# Side-chain changes at the interface of a nanobody and a NIPSNAP family protein

The target is a NIPSNAP family protein from an unclassified Amycolatopsis, or possibly one domain of it: MITCVVDYVIDPAKITEFERFAHAWMRLVAREGGAHHGYFLPAEGASDEARALFSFESLAAYEQYRALFGVDPEFIAADRIRDESGCVVRYRRTFLRPLLPDDD

The starting binder is a nanobody (VHH): EVQLVESGGGVVQPGGSLRLSCAASGSIENVYRRAWYRQAPGKQRELVALINSNGITFSADSVKGRFTISRVNAKDTVYLQMNSLRPEDTALYYCYMEQEVGDWDLLYWGQGTLVTVSS

Predicted starting complex, target first:
Amino acid sequence: MITCVVDYVIDPAKITEFERFAHAWMRLVAREGGAHHGYFLPAEGASDEARALFSFESLAAYEQYRALFGVDPEFIAADRIRDESGCVVRYRRTFLRPLLPDDD
Amino acid sequence: EVQLVESGGGVVQPGGSLRLSCAASGSIENVYRRAWYRQAPGKQRELVALINSNGITFSADSVKGRFTISRVNAKDTVYLQMNSLRPEDTALYYCYMEQEVGDWDLLYWGQGTLVTVSS
Repeated sequence: MITCVVDYVIDPAKITEFERFAHAWMRLVAREGGAHHGYFLPAEGASDEARALFSFESLAAYEQYRALFGVDPEFIAADRIRDESGCVVRYRRTFLRPLLPDDD
Repeated sequence: EVQLVESGGGVVQPGGSLRLSCAASGSIENVYRRAWYRQAPGKQRELVALINSNGITFSADSVKGRFTISRVNAKDTVYLQMNSLRPEDTALYYCYMEQEVGDWDLLYWGQGTLVTVSS
């Protein structure tokens, strides 16, 4: 299992649009067999930074999901929320091996 | 970094055609998505067309069959061929690129080229 961490630099004036983008993207990850662990938004004292975490069974499974970008109509529709609003300035992806607590 | 310069905008009558060009300068390695967006006065910016690194294209319903995005690999130039232009196509047209640099995905916007469709 591999976890993708996405660090976003966002426009705080577009937080509502970013939330719509995030909800759409969480559904897309689930559709493709990933486990989305949530988006984490700026809080009190926070700046223009947000973070998302999701996992796939393997890097190969992630690559199959990645191949849908710019091809799949639902992925294009989600990207339009991001790009038409300008809510994301840039983002960074890192891949980590998860070490999770027990399921209780 | 990457800089984008649009050209080819202008004033045209309804039913006319224009071809927009977007030239990229700087390090264009790993640019994986190229697109055209437009923004009419008082409206939200909207996707017009995109082309991915595999050459697969998408066009918005409002321009489908009239506008075609294309790319020339040798020059790294992106084109938007606009046919059968209508007054509602009047907008500032932006070139957009998305690039992977190390761990980062960078989003680039041009300054725009104005298209005016009027009698």

Numbering runs sequentially along each chain rather than by an antibody scheme. All structures and outcomes here are computed, and none comes from an assay.

The site has two parts. The target's helices, which include Ile76, Asp79, Arg80, Arg82, Asp83 and Glu84, meet the binder's framework, CDR1, CDR2 and the start of CDR3. An arginine-rich target strand, Val88 to Thr94, lies alongside the rest of CDR3. Each mutant is made from, and compared with, the best design so far, called the template. Residues belong to the binder unless assigned to the target.

## 1. Positions 100 and 105

The first mutant, Glu100→Trp + Asp105→Leu, is predicted to impair binding severely. In the template, both CDR3 acids form salt bridges with target Arg93, and Asp105 also pairs its backbone with target Tyr91. The mutant has no reliable docked structure. Leaving the arginine without these countercharges is a plausible cause, although the two changes cannot be separated.

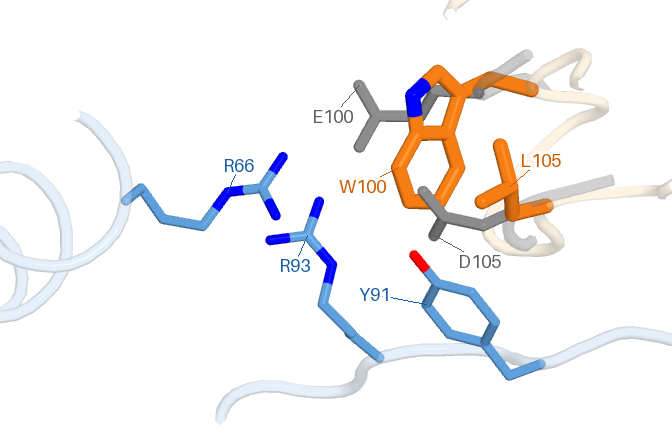
Glu100→Trp + Asp105→Leu near target Arg66, Tyr91 and Arg93, with old side chains gray, new ones orange and target residues blue. Throughout, dashed lines are the polar contacts of just the one model drawn; a bond that most other predictions lack is treated as absent in the text.

## 2. Position 103

Given Asp103→Gly, the binder is predicted to bind less well. Asp103 rests against target Arg92, forms a salt bridge with it, and makes a backbone hydrogen bond to target Arg93. Glycine only grazes these arginines. Losing the side chain and adding flexibility probably loosens this stretch of CDR3.

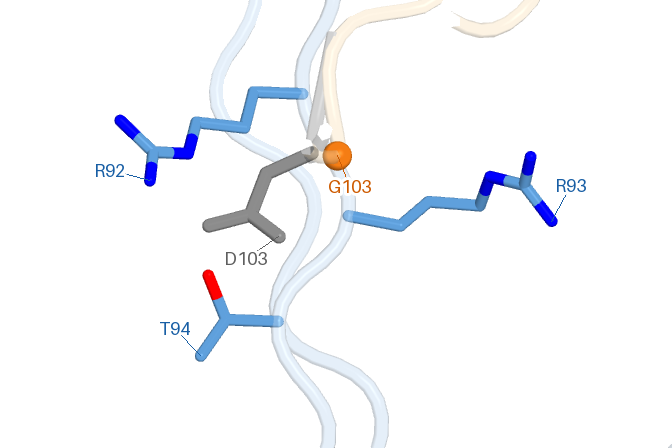
Asp103→Gly beside target Arg92, Arg93 and Thr94.

## 3. Positions 56 and 104

With Ile56→Tyr + Trp104→Glu, the complex is expected to form less readily. In CDR2, tyrosine keeps the contact with target Val71 and reaches target Ile76. Trp104 lies across target Arg90, Tyr91 and Arg92, whereas glutamate touches only Arg92. Leu106 also loses target Arg90, while Asp105 gains a salt bridge with target Arg66. The reduced packing along the strand may outweigh the gains.

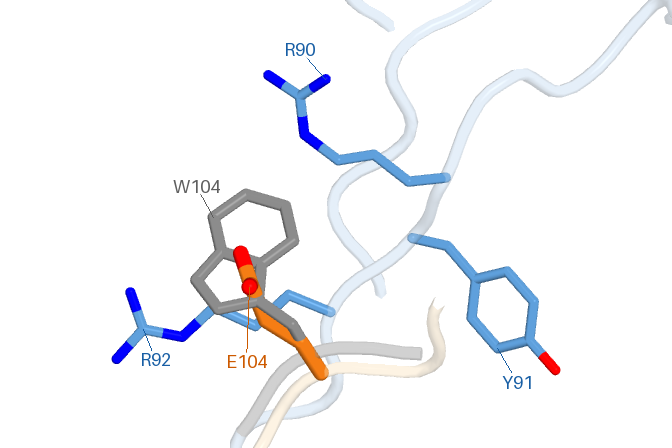
Trp104→Glu beside target Arg90, Tyr91 and Arg92.

## 4. Position 103

Predicted affinity following Asp103→Asn is essentially maintained, and the template is kept. Asparagine gives up the salt bridge with target Arg92 but preserves the packing against it and the backbone bond to target Arg93. Shape therefore seems to matter more here than charge.

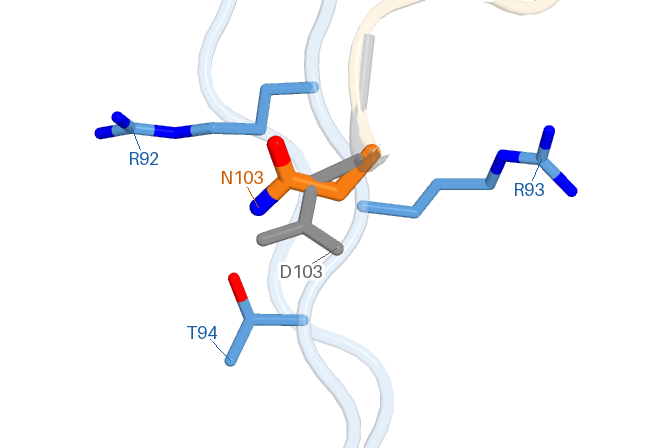
Asp103→Asn beside target Arg92, Arg93 and Thr94.

## 5. Positions 56 and 103

The modeled pair Ile56→Val + Asp103→Asn appears to leave binding about the same, and is not carried forward. Asn103 behaves as before, while the shorter valine loses its steady contact with target Val71. Since asparagine alone makes little difference, that contact probably contributes little.

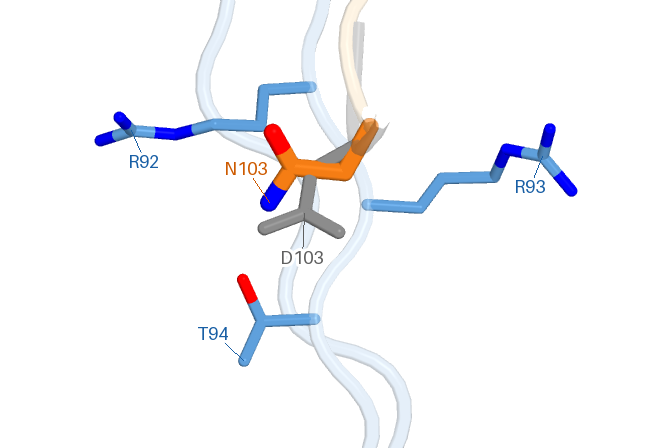
Asp103→Asn, from the double mutant, near target Arg92, Arg93 and Thr94.

## 6. Position 107

A binder carrying Leu107→Asp is expected to bind far worse. Leu107, in CDR3, sits against target Val88 and Val89, and with aspartate no dependable complex emerges. A carboxylate there would have to shed water without finding a partner on the valines, which may explain the loss.

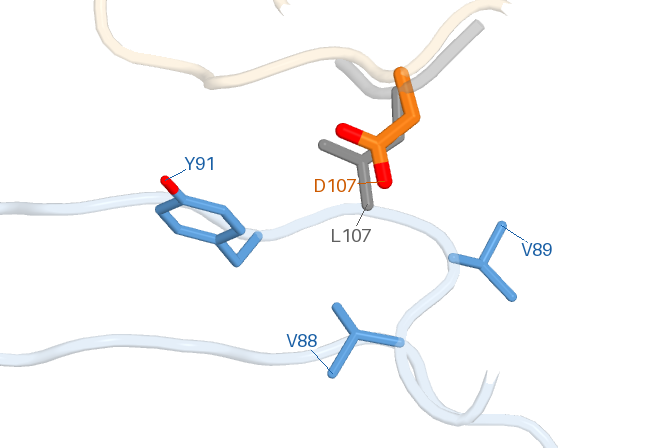
Leu107→Asp, laid onto the template's pose, near target Val88, Val89 and Tyr91.

## 7. Position 104

After Trp104→Arg, the complex is predicted to form much less readily. The indole's packing on target Arg90, Tyr91 and Arg92 gives way to an uncertain binding mode. A broad aromatic ring suits arginine neighbors, whereas another positive charge would presumably be repelled.

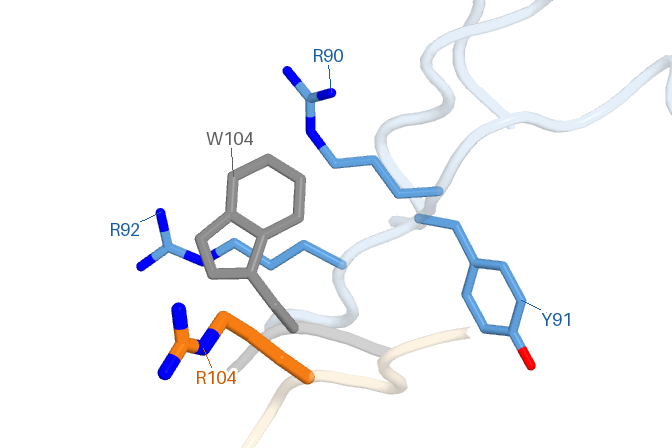
Trp104→Arg beside target Arg90, Tyr91 and Arg92.

## 8. Positions 33 and 104

Computed affinity falls sharply following Arg33→Asp + Trp104→Phe. Arg33, in CDR1, forms a salt bridge with target Asp79, despite lying near the like-charged target Arg82. The mutant cannot be placed with confidence. Aspartate would confront one acid with another, and phenylalanine offers the target strand less surface than tryptophan; either or both could be responsible.

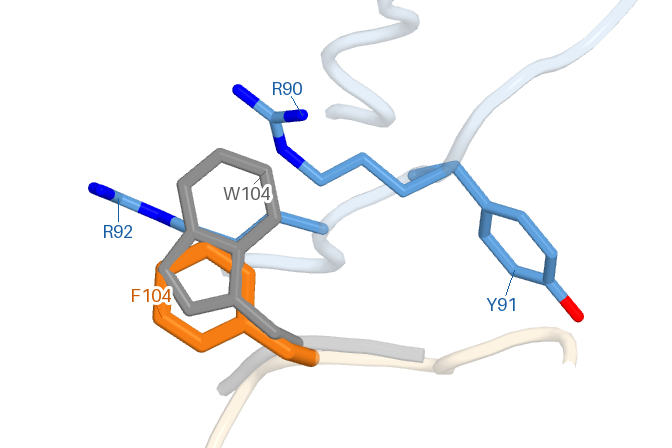
Trp104→Phe beside target Arg90, Tyr91 and Arg92.

## 9. Positions 100 and 103

In the model, Glu100→Asp + Asp103→Glu greatly impairs binding. The original acids pair with target Arg93 and Arg92, respectively, and the mutant finds no credible position on the target. Both charges are conserved, which suggests that side-chain length matters at one position at least.

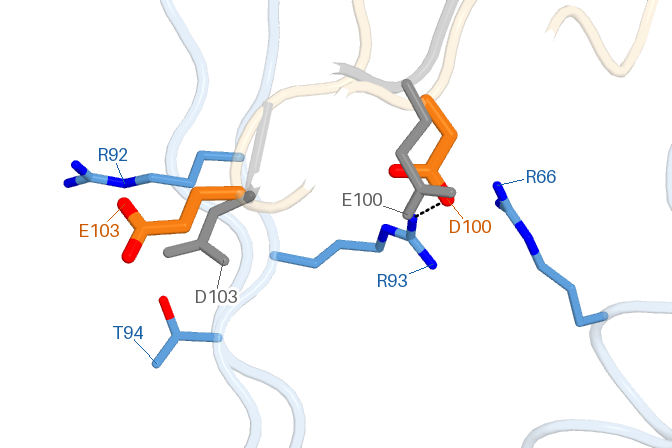
Glu100→Asp + Asp103→Glu near target Arg66, Arg92, Arg93 and Thr94.

## 10. Positions 32 and 107

Given Tyr32→Phe + Leu107→Phe, the binder is predicted to bind better, and this mutant becomes the template. Phe107 keeps leucine's contacts with target Val88 and Val89 and extends to target Arg82, Arg90 and Tyr91. In CDR1, Phe32 exchanges a hydrogen bond to target Tyr91 for packing on target Arg66. Glu100 gains a salt bridge with that arginine, while Tyr96 loses its hydrogen bond to target Arg82. Fuller packing at 107 is an attractive explanation, but neither change is tested alone.

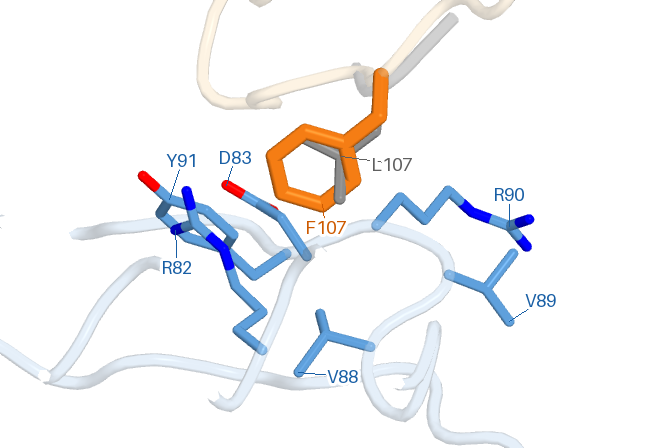
Leu107→Phe among target Arg82, Asp83, Val88, Val89, Arg90 and Tyr91.

## 11. Positions 58 and 103

With Phe58→Tyr + Asp103→Thr, the complex should form less readily, according to the prediction. Either ring at CDR2 position 58 rests on target Ile76. In the new template, Asp103 packs on target Arg92 without a salt bridge; threonine loses this packing but keeps the backbone bond to target Arg93. Framework Arg45 also loses its hydrogen bond to the backbone of target Asp83.

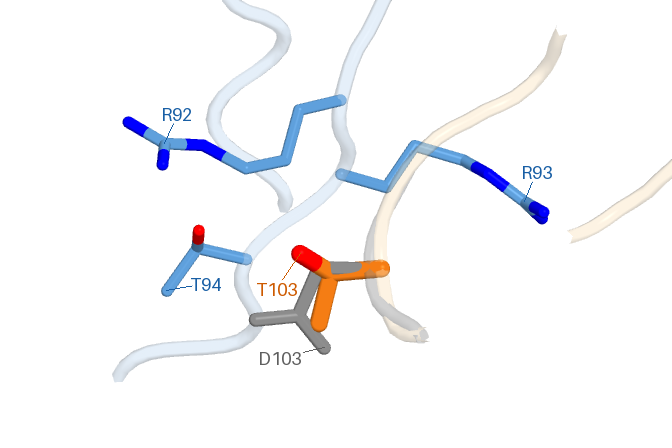
Asp103→Thr beside target Arg92, Arg93 and Thr94.

## 12. Positions 33 and 98

Expected affinity drops steeply following Arg33→Asn + Glu98→Ser. Asn33 only skims target Phe69, Gly70 and Asp79, losing the salt bridge to the last. In CDR3, Ser98 keeps neither glutamate's salt bridge with target Arg82 nor its hydrogen bond to target Tyr91. Leu50, Glu100 and Phe107 also lose contacts, suggesting that the interface loosens well beyond the changed sites.

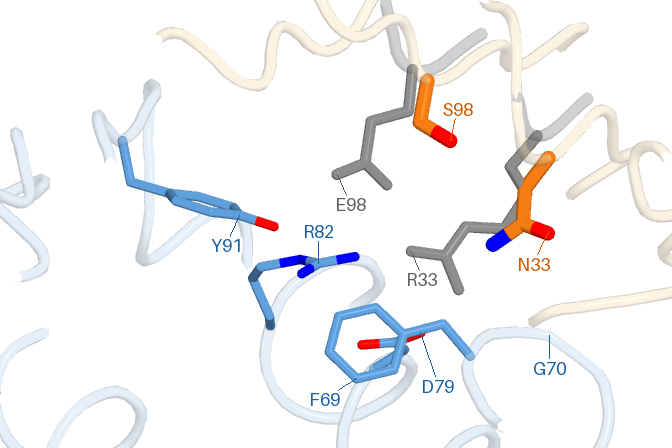
Arg33→Asn + Glu98→Ser near target Phe69, Gly70, Asp79, Arg82 and Tyr91.

## 13. Position 103

Modeled alone, Asp103→Thr appears to impair binding, so it could account for the outcome of mutant 11. This time threonine retains both the packing on target Arg92 and the backbone bond to target Arg93, and the contacts do not explain the decline.

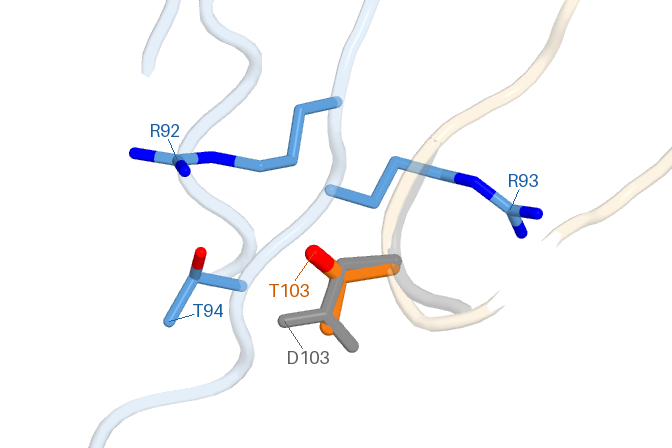
Asp103→Thr, as a single change, near target Arg92, Arg93 and Thr94.

## 14. Position 107

If the binder receives Phe107→Tyr, it is expected to bind far worse. Phenylalanine nestles between target Arg82 and the target strand from Val88 to Tyr91, but the tyrosine mutant yields no trustworthy complex. The added hydroxyl may lack either room or a hydrogen-bonding partner.

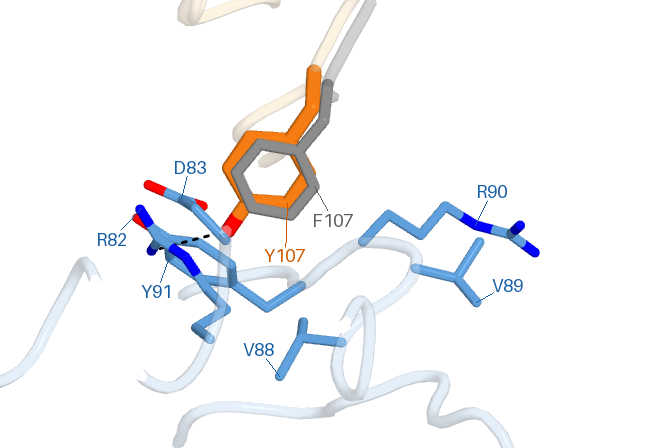
Phe107→Tyr among target Arg82, Asp83, Val88, Val89, Arg90 and Tyr91.

## 15. Positions 32 and 103

After Phe32→His + Asp103→Tyr, the complex is expected to form less readily. Histidine scarcely reaches target Arg66, on which phenylalanine rests, and Glu100 loses its salt bridge to that residue. Tyr103 keeps its backbone bond but shifts its packing from target Arg92 to target Arg93 and Phe95. The new contacts seem not to compensate for the old.

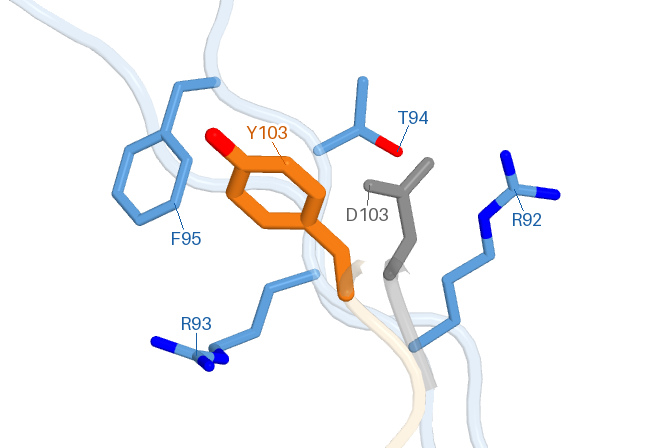
Asp103→Tyr beside target Arg92, Arg93, Thr94 and Phe95.

## 16. Position 107

Predicted affinity decreases markedly following Phe107→Val, and no binding mode is well defined. Valine is nonpolar, but is probably too short to span the space between target Arg82 and the target strand. Together with aspartate and tyrosine, it suggests that this position needs both bulk and a nonpolar surface.

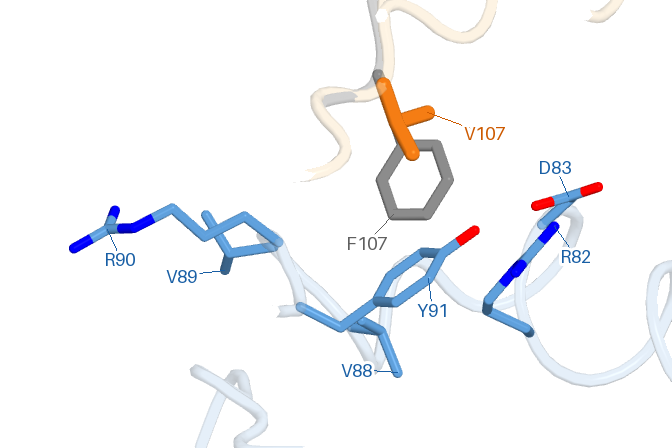
Phe107→Val among target Arg82, Asp83, Val88, Val89, Arg90 and Tyr91.

## 17. Positions 100 and 105

The modeled pair Glu100→Asp + Asp105→Gln leaves binding roughly unaffected, and the template stands. Asp100 falls short of glutamate's salt bridges with target Arg66 and Arg93. Gln105 keeps the backbone bond and packing with target Tyr91, and replaces its salt bridge to target Arg93 with a hydrogen bond. Phe32 gains contact with target Phe69. A neutral polar partner thus seems sufficient for Arg93. The result also casts suspicion on Glu103 in mutant 9, although the templates differ.

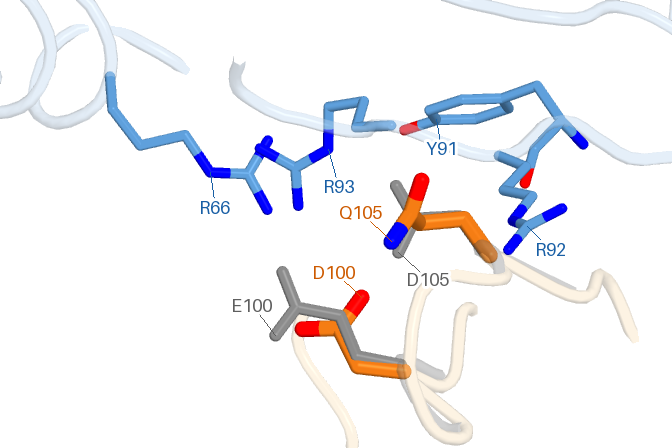
Glu100→Asp + Asp105→Gln near target Arg66, Tyr91, Arg92 and Arg93.

## 18. Positions 33 and 103

Given Arg33→Phe + Asp103→Trp, the binder is predicted to bind much more weakly. Phenylalanine hardly meets target Asp79 and cannot form arginine's salt bridge, whereas Trp103 preserves the contacts with target Arg92 and Arg93. Leu50 loses target Ile76, and Phe107 loses target Arg90. The contacts point toward position 33, though tryptophan may contribute.

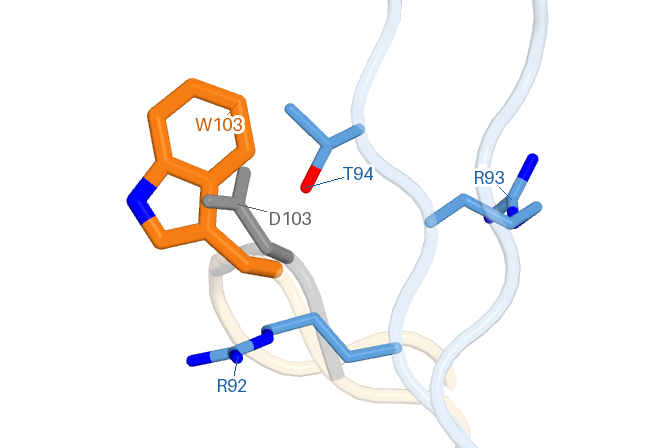
Asp103→Trp beside target Arg92, Arg93 and Thr94.

## 19. Position 98

With Glu98→Leu, the complex is predicted to form more readily, and the change is kept. Leucine surrenders the salt bridge with target Arg82 and the hydrogen bond to target Tyr91, touching both only lightly. Meanwhile Asn52, in CDR2, gains packing and a hydrogen bond with the backbone of target Gly70. The local contacts do not explain the gain; glutamate may cost more to desolvate than its bonds repay. Serine's poor showing in mutant 12 could then reflect the accompanying loss of Arg33.

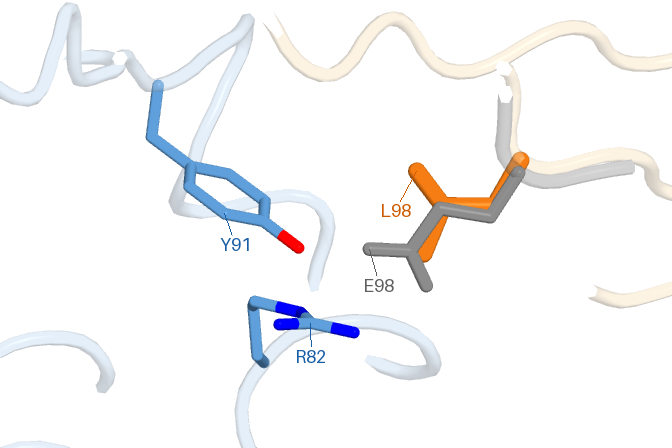
Glu98→Leu beside target Arg82 and Tyr91.

## The resulting design and the target's preferences

The best design carries Tyr32→Phe + Glu98→Leu + Leu107→Phe. It has a confidently modeled interface and is predicted to bind far better than the starting nanobody: EVQLVESGGGVVQPGGSLRLSCAASGSIENVFRRAWYRQAPGKQRELVALINSNGITFSADSVKGRFTISRVNAKDTVYLQMNSLRPEDTALYYCYMLQEVGDWDLFYWGQGTLVTVSS

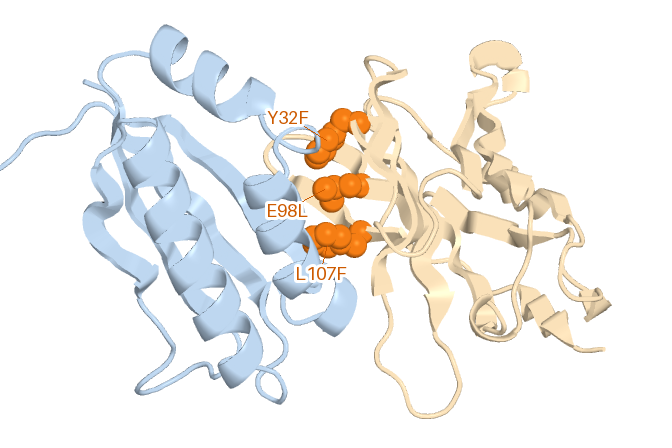
The final complex, with the target pale blue, the binder pale orange and side chains that differ from the start as orange spheres.

Along the target strand, the predictions favor a CDR3 that pairs backbones through positions 103 and 105 and supplies large nonpolar rings. They favor tryptophan at 104, across target Arg90 to Arg92, and phenylalanine at 107, between target Arg82 and the strand. Leucine is workable at 107, but aspartate, valine and tyrosine are best avoided, as are charged residues at 104.

Acids matter less than the target's many arginines suggest. Position 103 accepts aspartate or asparagine, while glycine and threonine are disfavored and larger residues appear only in double mutants predicted to be weaker. Positions 100 and 105 tolerate the loss of their salt bridges when they stay polar, but not the hydrophobic pair tested. At 98, leucine is preferred to glutamate.

On the helical side, the predictions favor keeping Arg33 opposite target Asp79, although it is never changed alone. Tyr37, Arg45, Leu47 and Tyr96 engage target Arg80, Asp83 and Glu84, and Leu50 and Phe58 cover target Ile76; these contacts persist but are largely untested. Ile56 appears to contribute little, and Phe32 makes no steady contact in the final model.